# Reading a thioesterase-like interface through swaps in a minibinder

The target is a fluoroacetyl-CoA-specific thioesterase-like domain-containing protein from Actinomycetota, possibly just one domain of it: MTITVGLKASIDLTVSENDTAIALRSGEVPVLGTPRLASLFEEASVAAISNHLESGYTSVGMRIHLDHFAPSGVGTTITATAEVQEVDGRRITFRAQAKCIDNCNTNETVIGSAIIIRVLVDTERFLQRVD

The starting design is a 94-residue minibinder: QASLRKPKTPEEAFEFFLALLNEPGFRKEFKRLAAEIDKNPSLANVFLAFQFGGPLLTYAEMAALAKELKGAKEFASQAEFADFLIRVADARNQ

Predicted structure:
């Protein structure tokens, strides 16, 4: 097995109008929408293990437990980091955290956190090749 | 590695999820997770989310798509919802 505890990656996002709660229909405030933060955490978890997958395998997100602590306005830059916390057969658990790194709206640098479960899947049997 | 088609819409992601339930390892972990969630009923901050290079498919989106299926109903538990989706996946595997 090539996926081990401690593998990690970071993904940056500069919040755009399309990332706001209004644009995502998740609220009425023009700040980073929680669904976009959730997808940012998932992107980081994929990146953390992408170079360690065996041929014919992929990972599929199955669960995210997310806490969104602070608002982030348009133009704010967020870094999301995901790190493998546990490997249990095909189940991979990540701890993730998001920090504001530029144009921050608050004194708080940590703006959210998540626990993510991804599952390794043998894709050859269930996905079609598209030319 | 061969090129794989990635879902672009919630509907495509849902169909991919149903197809993945035919993979025994994924099915086992999905059932296990459903049981774990039923034992810890705080669902307000939890997504059952399918994500494979495309749009994130939330539990609410999955439930809405499942309710469009003939025979769908409100589900009393995550285990009941999981069993329903597995039956749908089995039927499509015919």
């Amino acid at each position: 097995m090539t996926i081990t505890v401690g593998l990690k990656a970071s993904i940056d996002l500069t919040v755009s109008e399309n990332d706001t709660a209004i644009a995502l229909r998740s609220g009425e405030v023009p700040v980073l929408g929680t669904p976009r933060l959730a997808s940012l955490f998932e992107e980081a978890s994929v990146a953390a293990i992408s170079n360690h997958l065996e041929s014919g395998y992929t990972s599929v997100g199955m669960r995210i437990h997310l806490d969104h602590f602070a608002p982030s306005g348009v133009g704010t830059t967020i870094t999301a980091t995901a790190e493998v916390q546990e490997v249990d057969g095909r189940r991979i658990t990540f701890r993730a955290q998001a920090k504001c790194i530029d144009n921050c709206n608050t004194n708080e640098t940590v703006i959210g956190s998540a626990i993510i479960i991804r599952v390794l899947v043998d894709t050859e049997r269930f996905l079609q090749r598209v030319d | 590695q061969a090129s794989l088609r990635k879902p672009k819409t919630p509907e495509e992601a849902f169909e991919f999820f149903l197809a993945l339930l035919n993979e025994p390892g994924f099915r086992k972990e999905f059932k296990r997770l459903a049981a774990e969630i039923d034992k810890n009923p705080s669902l307000a901050n939890v997504f059952l989310a399918f994500q494979f290079g495309g749009p994130l498919l939330t539990y609410a989106e999955m439930a809405a798509l499942a309710k469009e299926l003939k025979g769908a109903k409100e589900f009393a538990s995550q285990a009941e919802f999981a069993d329903f989706l597995i039956r749908v996946a089995d039927a499509r595997n015919q």

The site centers on a target strand running from V60 to L66, with nearby strands carrying R91, V119 and V121. Helices contribute T34, P35, A38 and E42 in one stretch, and F126 and R129 in another.

All structures and binding effects here are computed from modelled interfaces, and none is measured. Each trial changes the working design, the best binder so far. At first that is the starting sequence, which the model cannot place reliably on the target.

## Trial 1: A19I, L20F, E23K

A19I and L20F enlarge side chains in the binder's first helix, and E23K reverses a charge in the following loop. None of the old residues has a known partner.

These swaps are expected to lower affinity for the target. Placement remains uncertain, so contacts cannot explain why. The starting design stays.

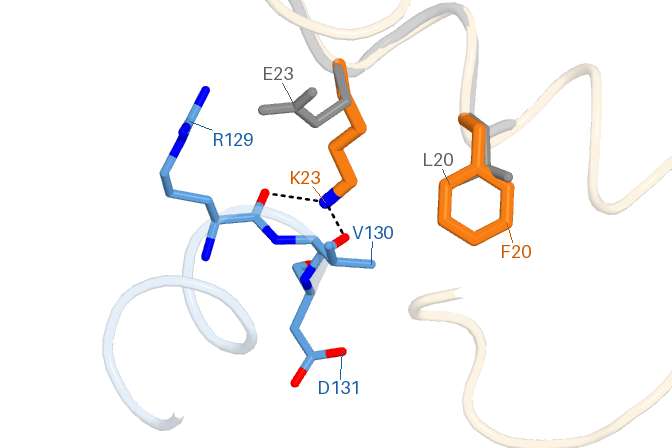
E23K and L20F near target R129, V130 and D131, with old side chains gray, new ones orange and target residues blue. Each close-up shows one of several predicted models, with close polar atoms joined by dashes; some don't hold up in repeat predictions, and the text doesn't count them.

## Trial 2: E29D

E29D shortens an acidic side chain in the binder's second helix, again with no established contacts.

In the model, the swap appears detrimental to binding and is dropped. There is still no dependable interface to interpret.

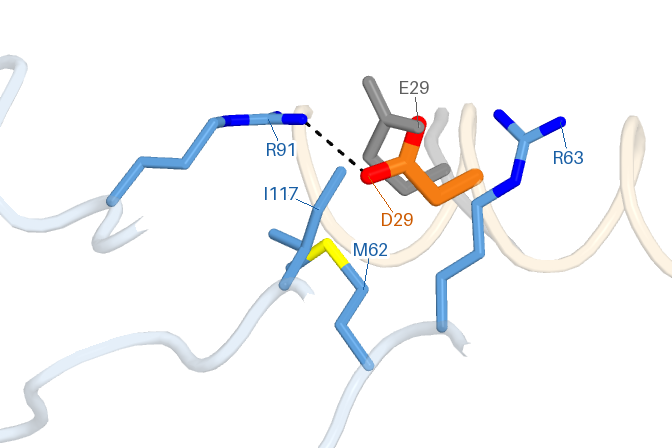
E29D near target M62, R63, R91 and I117.

## Trial 3: L33S, F52L

L33S puts a small polar residue in the second helix, and F52L replaces a ring in a loop. Neither old residue has an assignable partner.

With these swaps introduced, predicted affinity rises sharply, and this becomes the working design. The binder now settles on the target. S33 hydrogen-bonds to target R63, while L52 has no consistent contact. Serine may suit the arginine better than a greasy leucine does, but either swap could be responsible.

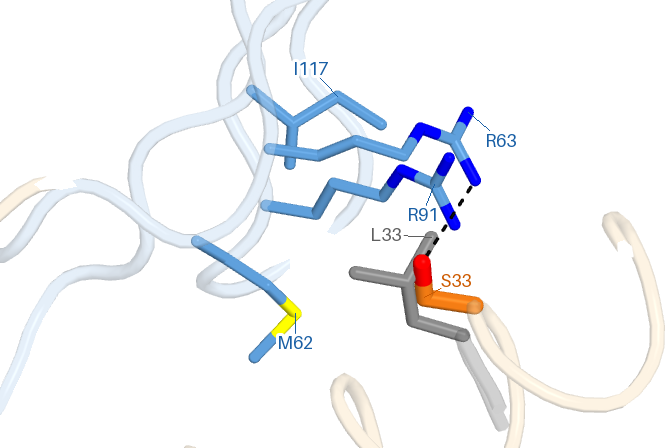
L33S beside target M62, R63, R91 and I117.

## Trial 4: L20Y, E36D, L48M

Binder L20 rests against target V60 and F126. E36, in the second helix, forms salt bridges with target R63 and R91, and loop residue L48 grazes target M62 and R63. They become tyrosine, aspartate and methionine.

The predicted binding outlook is strongly negative, and the swaps are discarded. The binder no longer has a reliable placement. Aspartate may fall short of the arginines, or tyrosine may crowd a hydrophobic patch.

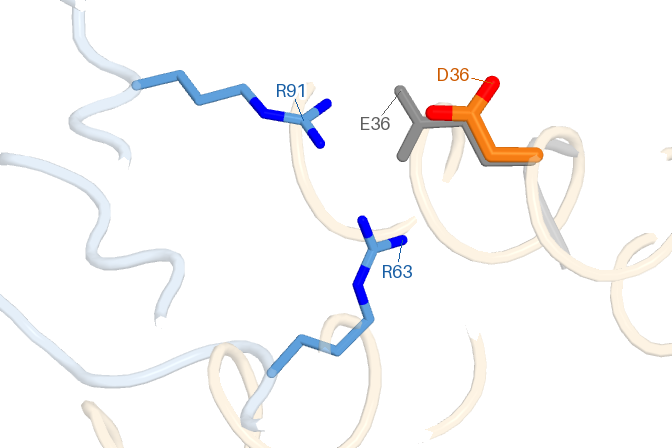
E36D beside target R63 and R91.

## Trial 5: V46D, F47Y, A49S

All three swaps sit in one binder loop. V46 brushes target I64, while F47 lies against it and pairs with its backbone. A49 touches target E42 and makes a backbone hydrogen bond with target G61.

The trio is expected to raise affinity and joins the working design. D46 forms a salt bridge with target R63 and a hydrogen bond with target H65. Y47 keeps the backbone pairing and also reaches target L66. S49 hydrogen-bonds to target E42, and its backbone now pairs with target M62. Elsewhere, binder L56 meets target T34, and binder Y59 meets target R63.

The loop probably matches the strand's polar groups better now, though no single swap can take the credit.

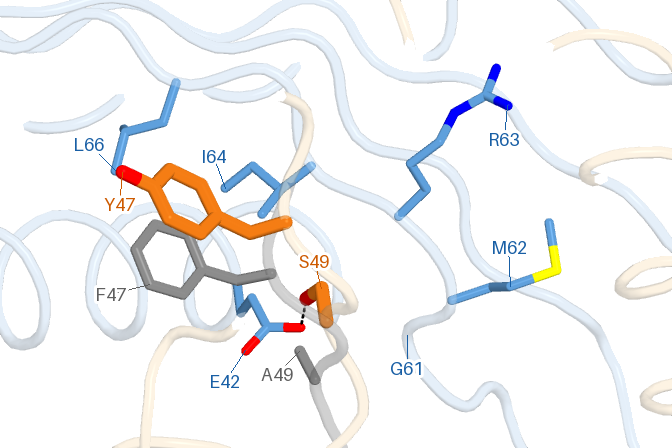
F47Y and A49S beside target E42, G61 to I64, and L66.

## Trial 6: E23L, F50Q, N93R

Binder E23 bridges to target R90 and touches target V121. Loop residue F50 skims target E42 and G61, and N93, in the last helix, hydrogen-bonds to target R129.

The swaps appear harmful to modelled binding and are not kept. L23 spreads over target V121, R125 and F126 but cannot form the salt bridge, and R93 has no lasting partner. The added hydrophobic contact may not repay the lost polar bonds.

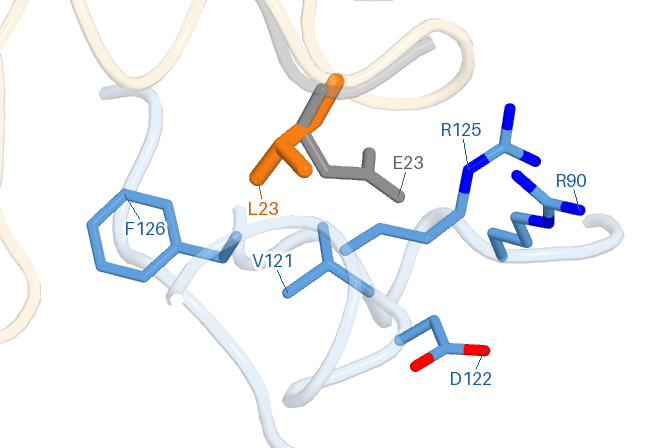
E23L among target R90, V121, D122, R125 and F126.

## Trial 7: S3A, S49D, L52A

Near the binder's N-terminus, S3 lightly touches target L127 and D131. S49 bonds to target E42 and the M62 backbone, while L52 now lies against target E42 and E43.

With these swaps, predicted affinity falls steeply, so the working design stands. Placement becomes uncertain. D49 would put a negative charge beside target E42, a plausible repulsion, and A52 offers less surface to bury.

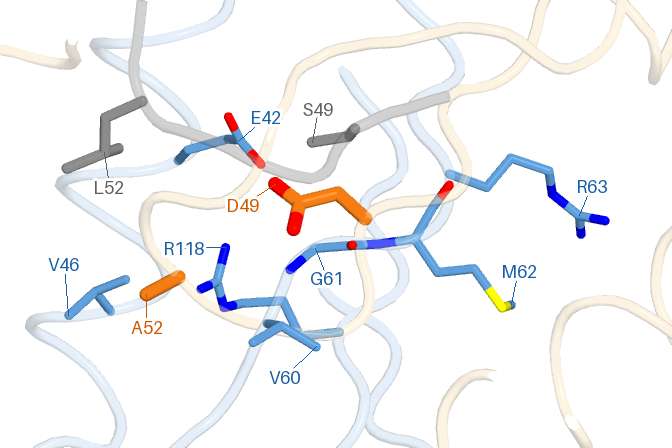
S49D and L52A near target E42, V60, G61, M62 and R63.

## Trial 8: A2N, N22Q, D46W

Binder A2 grazes target L127, and N22, in the first helix, leans on target R129. D46 bonds to target R63 and H65.

The computed outlook for binding is negative, and the set is dropped. N2 makes no regular contact, Q22 still touches target R129, and W46 contacts only target I64. Losing aspartate's polar bonds is the likeliest cost, since a large ring cannot replace its charge.

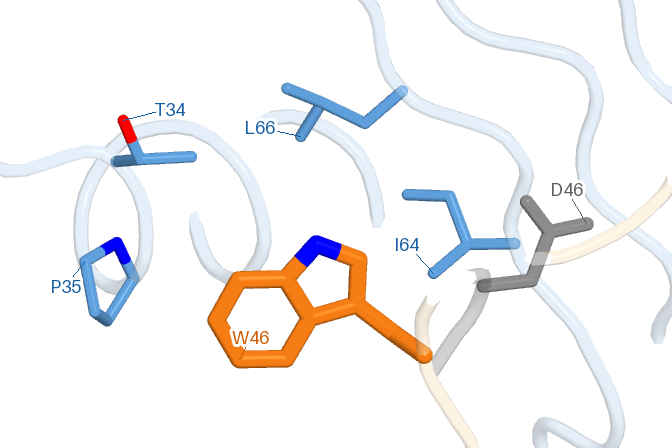
D46W near target T34, P35, I64 and L66.

## Trial 9: A2K, E29R, E36D

Binder A2 has only its glancing contact with target L127. E29 nestles against target M62, R91 and V119, and E36 bridges target R63 and R91.

These swaps are expected to lower affinity greatly and are left behind. The model cannot settle on a placement. R29 would bring positive charge toward target R91, while D36 shortens the acid that pairs with it. Both could disturb this basic patch.

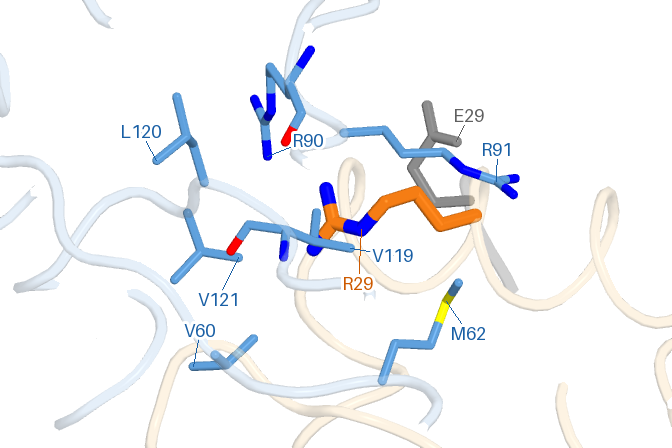
E29R near target M62, R90, R91 and V119.

## Trial 10: Y47R, N93T

Binder Y47 pairs with the backbone of target I64 and covers the side chains of target I64 and L66. N93 hydrogen-bonds to target R129.

In the model, this pair appears highly detrimental to binding and is discarded. R47 keeps the backbone bond but loses the side-chain packing, and T93 lets go of the target. A charged chain is probably a poor cover for these hydrophobic residues.

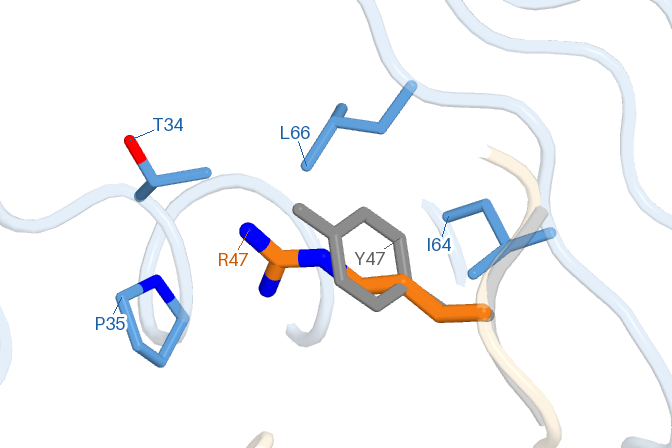
Y47R near target T34, P35, I64 and L66.

## Trial 11: N22H, F30W, E36K

Binder N22 touches target R129, F30 in the second helix brushes target M62, and E36 pairs with target R63 and R91.

With the swaps introduced, computed affinity drops sharply, and none is kept. No trustworthy placement remains. Lysine facing the target's arginines would turn attraction into repulsion, although the bulkier W30 or the new H22 could contribute.

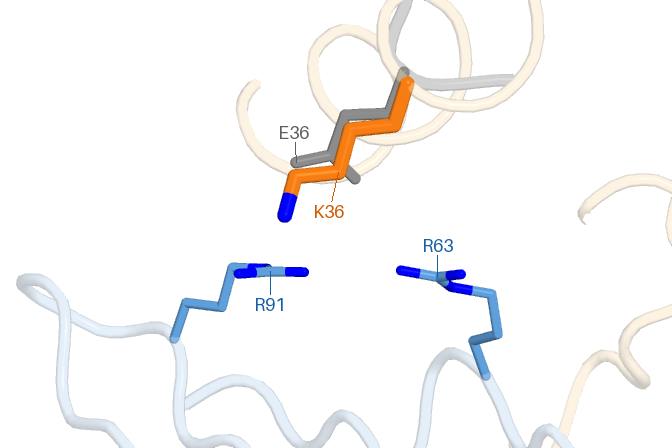
E36K beside target R63 and R91.

## Trial 12: L4V, Y47W

Binder L4 skims target F126, L127 and V130. Y47 lies across target I64 and L66. The first side chain shrinks and the second grows.

The predicted outlook is negative, so the working design is unchanged. V4 contacts target L127. W47 retains the backbone bond, but its ring moves to target T34, P35 and A38, while binder L56 loses target T34. The larger ring may be competing for L56's space.

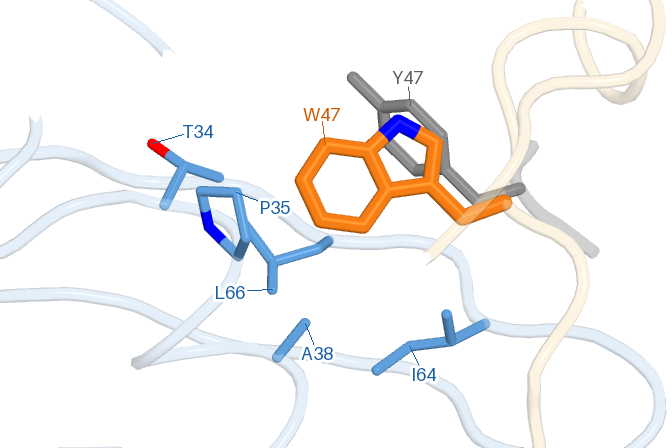
Y47W among target T34, P35, A38, I64 and L66.

## Trial 13: E23D, S49N, L56M

Binder E23 pairs with target R90, and S49 bonds to target E42 and the M62 backbone. Loop residue L56 sits against target T34, P35 and A38.

These conservative swaps are expected to lower affinity and are dropped. D23 preserves the salt bridge. N49 still bonds to target E42 but loses its hold on the strand, and M56 no longer touches target T34. The loop seems sensitive to shape even when the chemistry is similar.

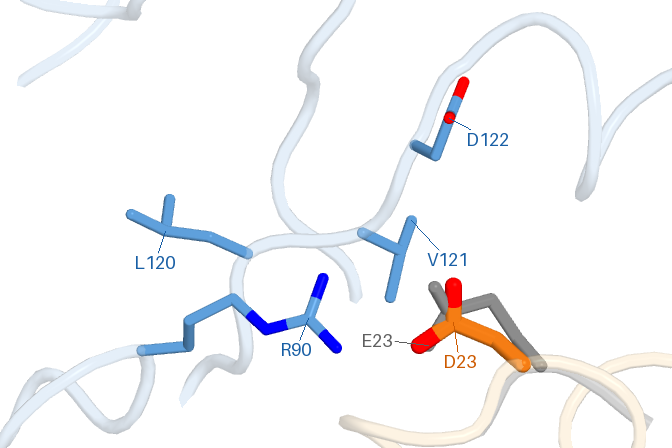
E23D beside target R90, L120, V121 and D122.

## Trial 14: F30M, L48K

Binder F30 and L48 each make only light contact with target M62.

The pair appears unfavorable for predicted binding and is not carried forward. M30 sits more firmly against target M62, while K48 still just grazes it. Elsewhere, binder E29, Y47 and L56 lose target M62, L66 and T34, respectively. The cost may therefore come from a shift across the interface.

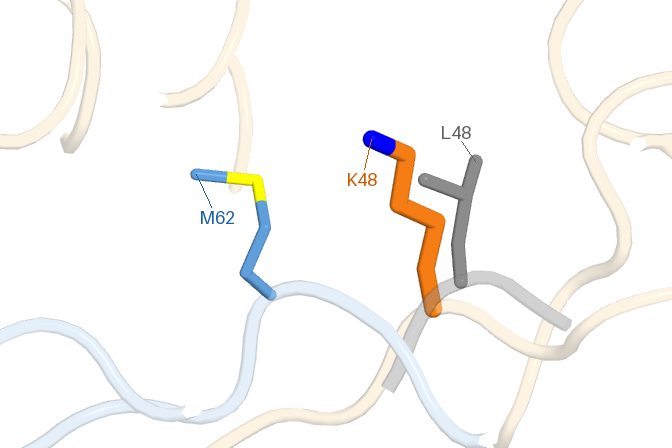
L48K beside target M62.

## Trial 15: F26L, Y47Q

Binder F26, in the second helix, covers target V60, M62 and V119. Y47 covers target I64 and L66.

With both rings replaced, modelled affinity falls a long way, and the working design stays. L26 keeps the old partners and adds target V121 and F126. Q47, like R47 earlier, retains only the backbone bond. That repeated loss of packing points toward position 47, though F26L is not tested alone.

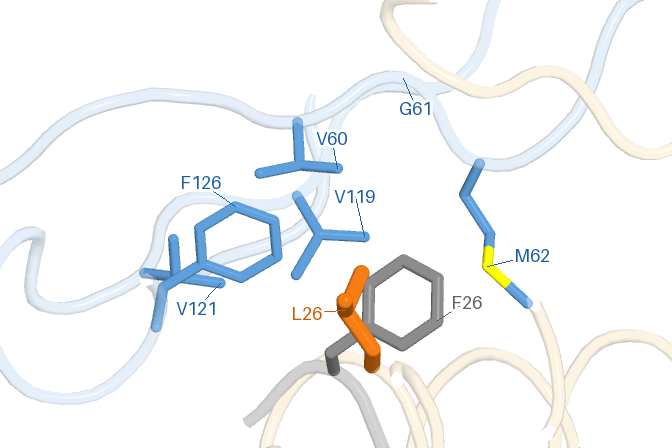
F26L among target V60, M62, V119, V121 and F126.

## Trial 16: E23W, F26T, D46M

Binder E23 and D46 form salt bridges with target R90 and R63, respectively, while F26 covers the hydrophobic patch around target M62.

The computed outlook is strongly negative, and the swaps are discarded. The binder's position becomes uncertain. Removing both acids while shrinking F26 to a small polar residue probably weakens several anchors at once.

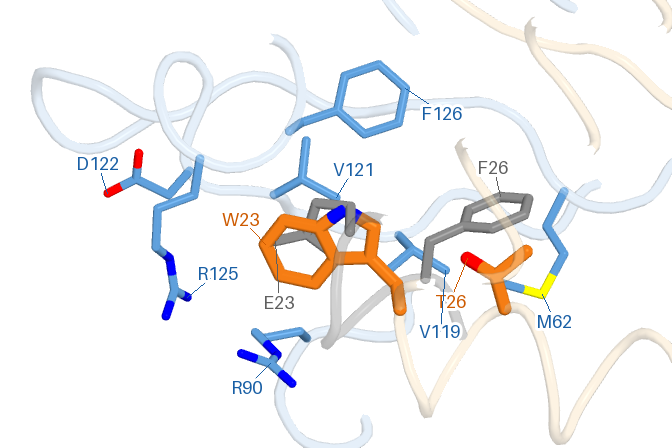
E23W and F26T near target M62, R90, V119, V121 and F126.

## Trial 17: A79Q

Binder A79 sits in the last helix and has no consistent contact with the target.

A79Q is expected to raise affinity and enters the working design. Q79 has no target partner either. Elsewhere, binder A19 gains target V130, N22 adds a backbone hydrogen bond to target R129, and L56 loses target A38. Glutamine may subtly adjust the binder's fold, but the contacts do not establish a cause.

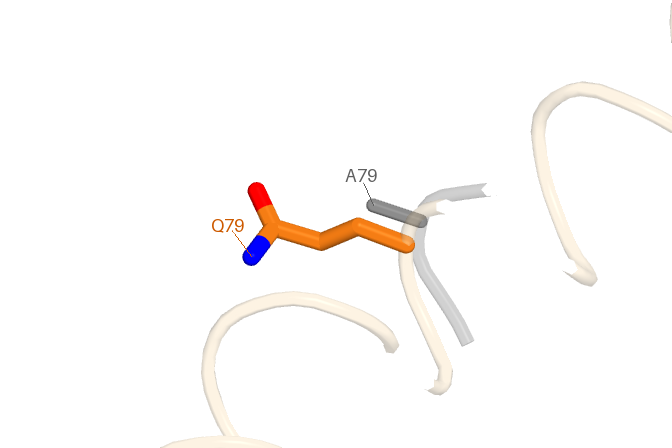
A79Q, with no target residue close enough to be drawn.

## Trial 18: Q51I

Binder Q51, in the loop along the target's strand, hydrogen-bonds to the backbone of target G61.

In the model, Q51I appears severely detrimental to binding and is dropped. Isoleucine's side chain cannot make that bond and finds no stable contact instead. Binder F50 also loses target E42, and contacts near target R129 and V130 loosen. This lone swap suggests that glutamine helps hold the loop in position.

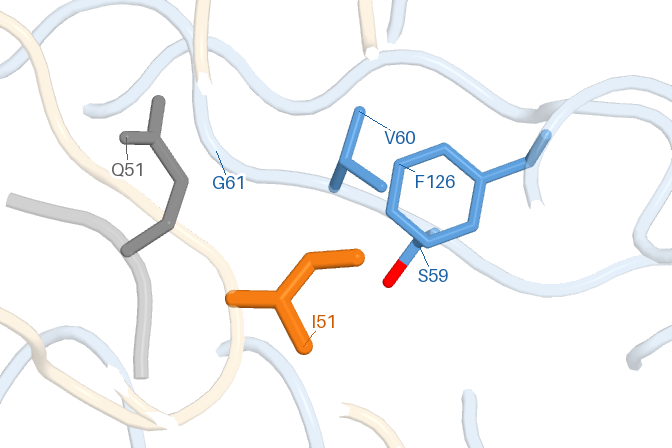
Q51I near target S59, V60, G61 and F126.

## What this target wants from a binder

The best design carries L33S, F52L, V46D, F47Y, A49S and A79Q. It has a confidently modelled interface and far better predicted binding than the start: QASLRKPKTPEEAFEFFLALLNEPGFRKEFKRSAAEIDKNPSLANDYLSFQLGGPLLTYAEMAALAKELKGAKEFASQQEFADFLIRVADARNQ

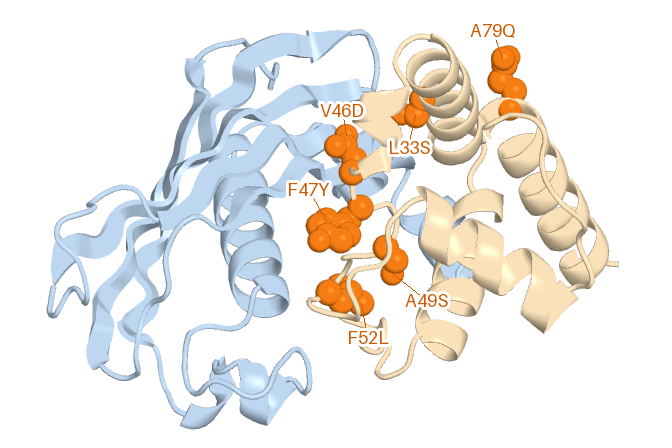
The final complex, with the target pale blue, the binder pale orange and side chains that differ from the start shown as orange spheres.

The predictions favor a binder loop fitted closely to the target's V60 to L66 strand. Aspartate at binder position 46 engages target R63 and H65, tyrosine at 47 covers target I64 and L66, and glutamine at 51 bonds to the backbone of target G61. Binder F50 lies along the strand, and L56 meets target T34 and P35. Serine at 49 belongs to the favored loop, though it has no steady contact in the final model.

The binder's helices supply hydrophobic side chains at 20 and 26 for the patch formed by target V60, M62, V119 and F126. They also present a full-length glutamate at 36 to target R63 and R91, with a small serine nearby at 33.

The predictions argue against positive charge facing those arginines, an acid at binder position 49 near target E42, and hydrophobic replacements for D46 or Q51. At 47, arginine, glutamine and tryptophan all lose the packing against target I64 and L66. Most of these preferences are inferred from grouped swaps, and only the changes at 51 and 79 are tested alone on a well-defined interface.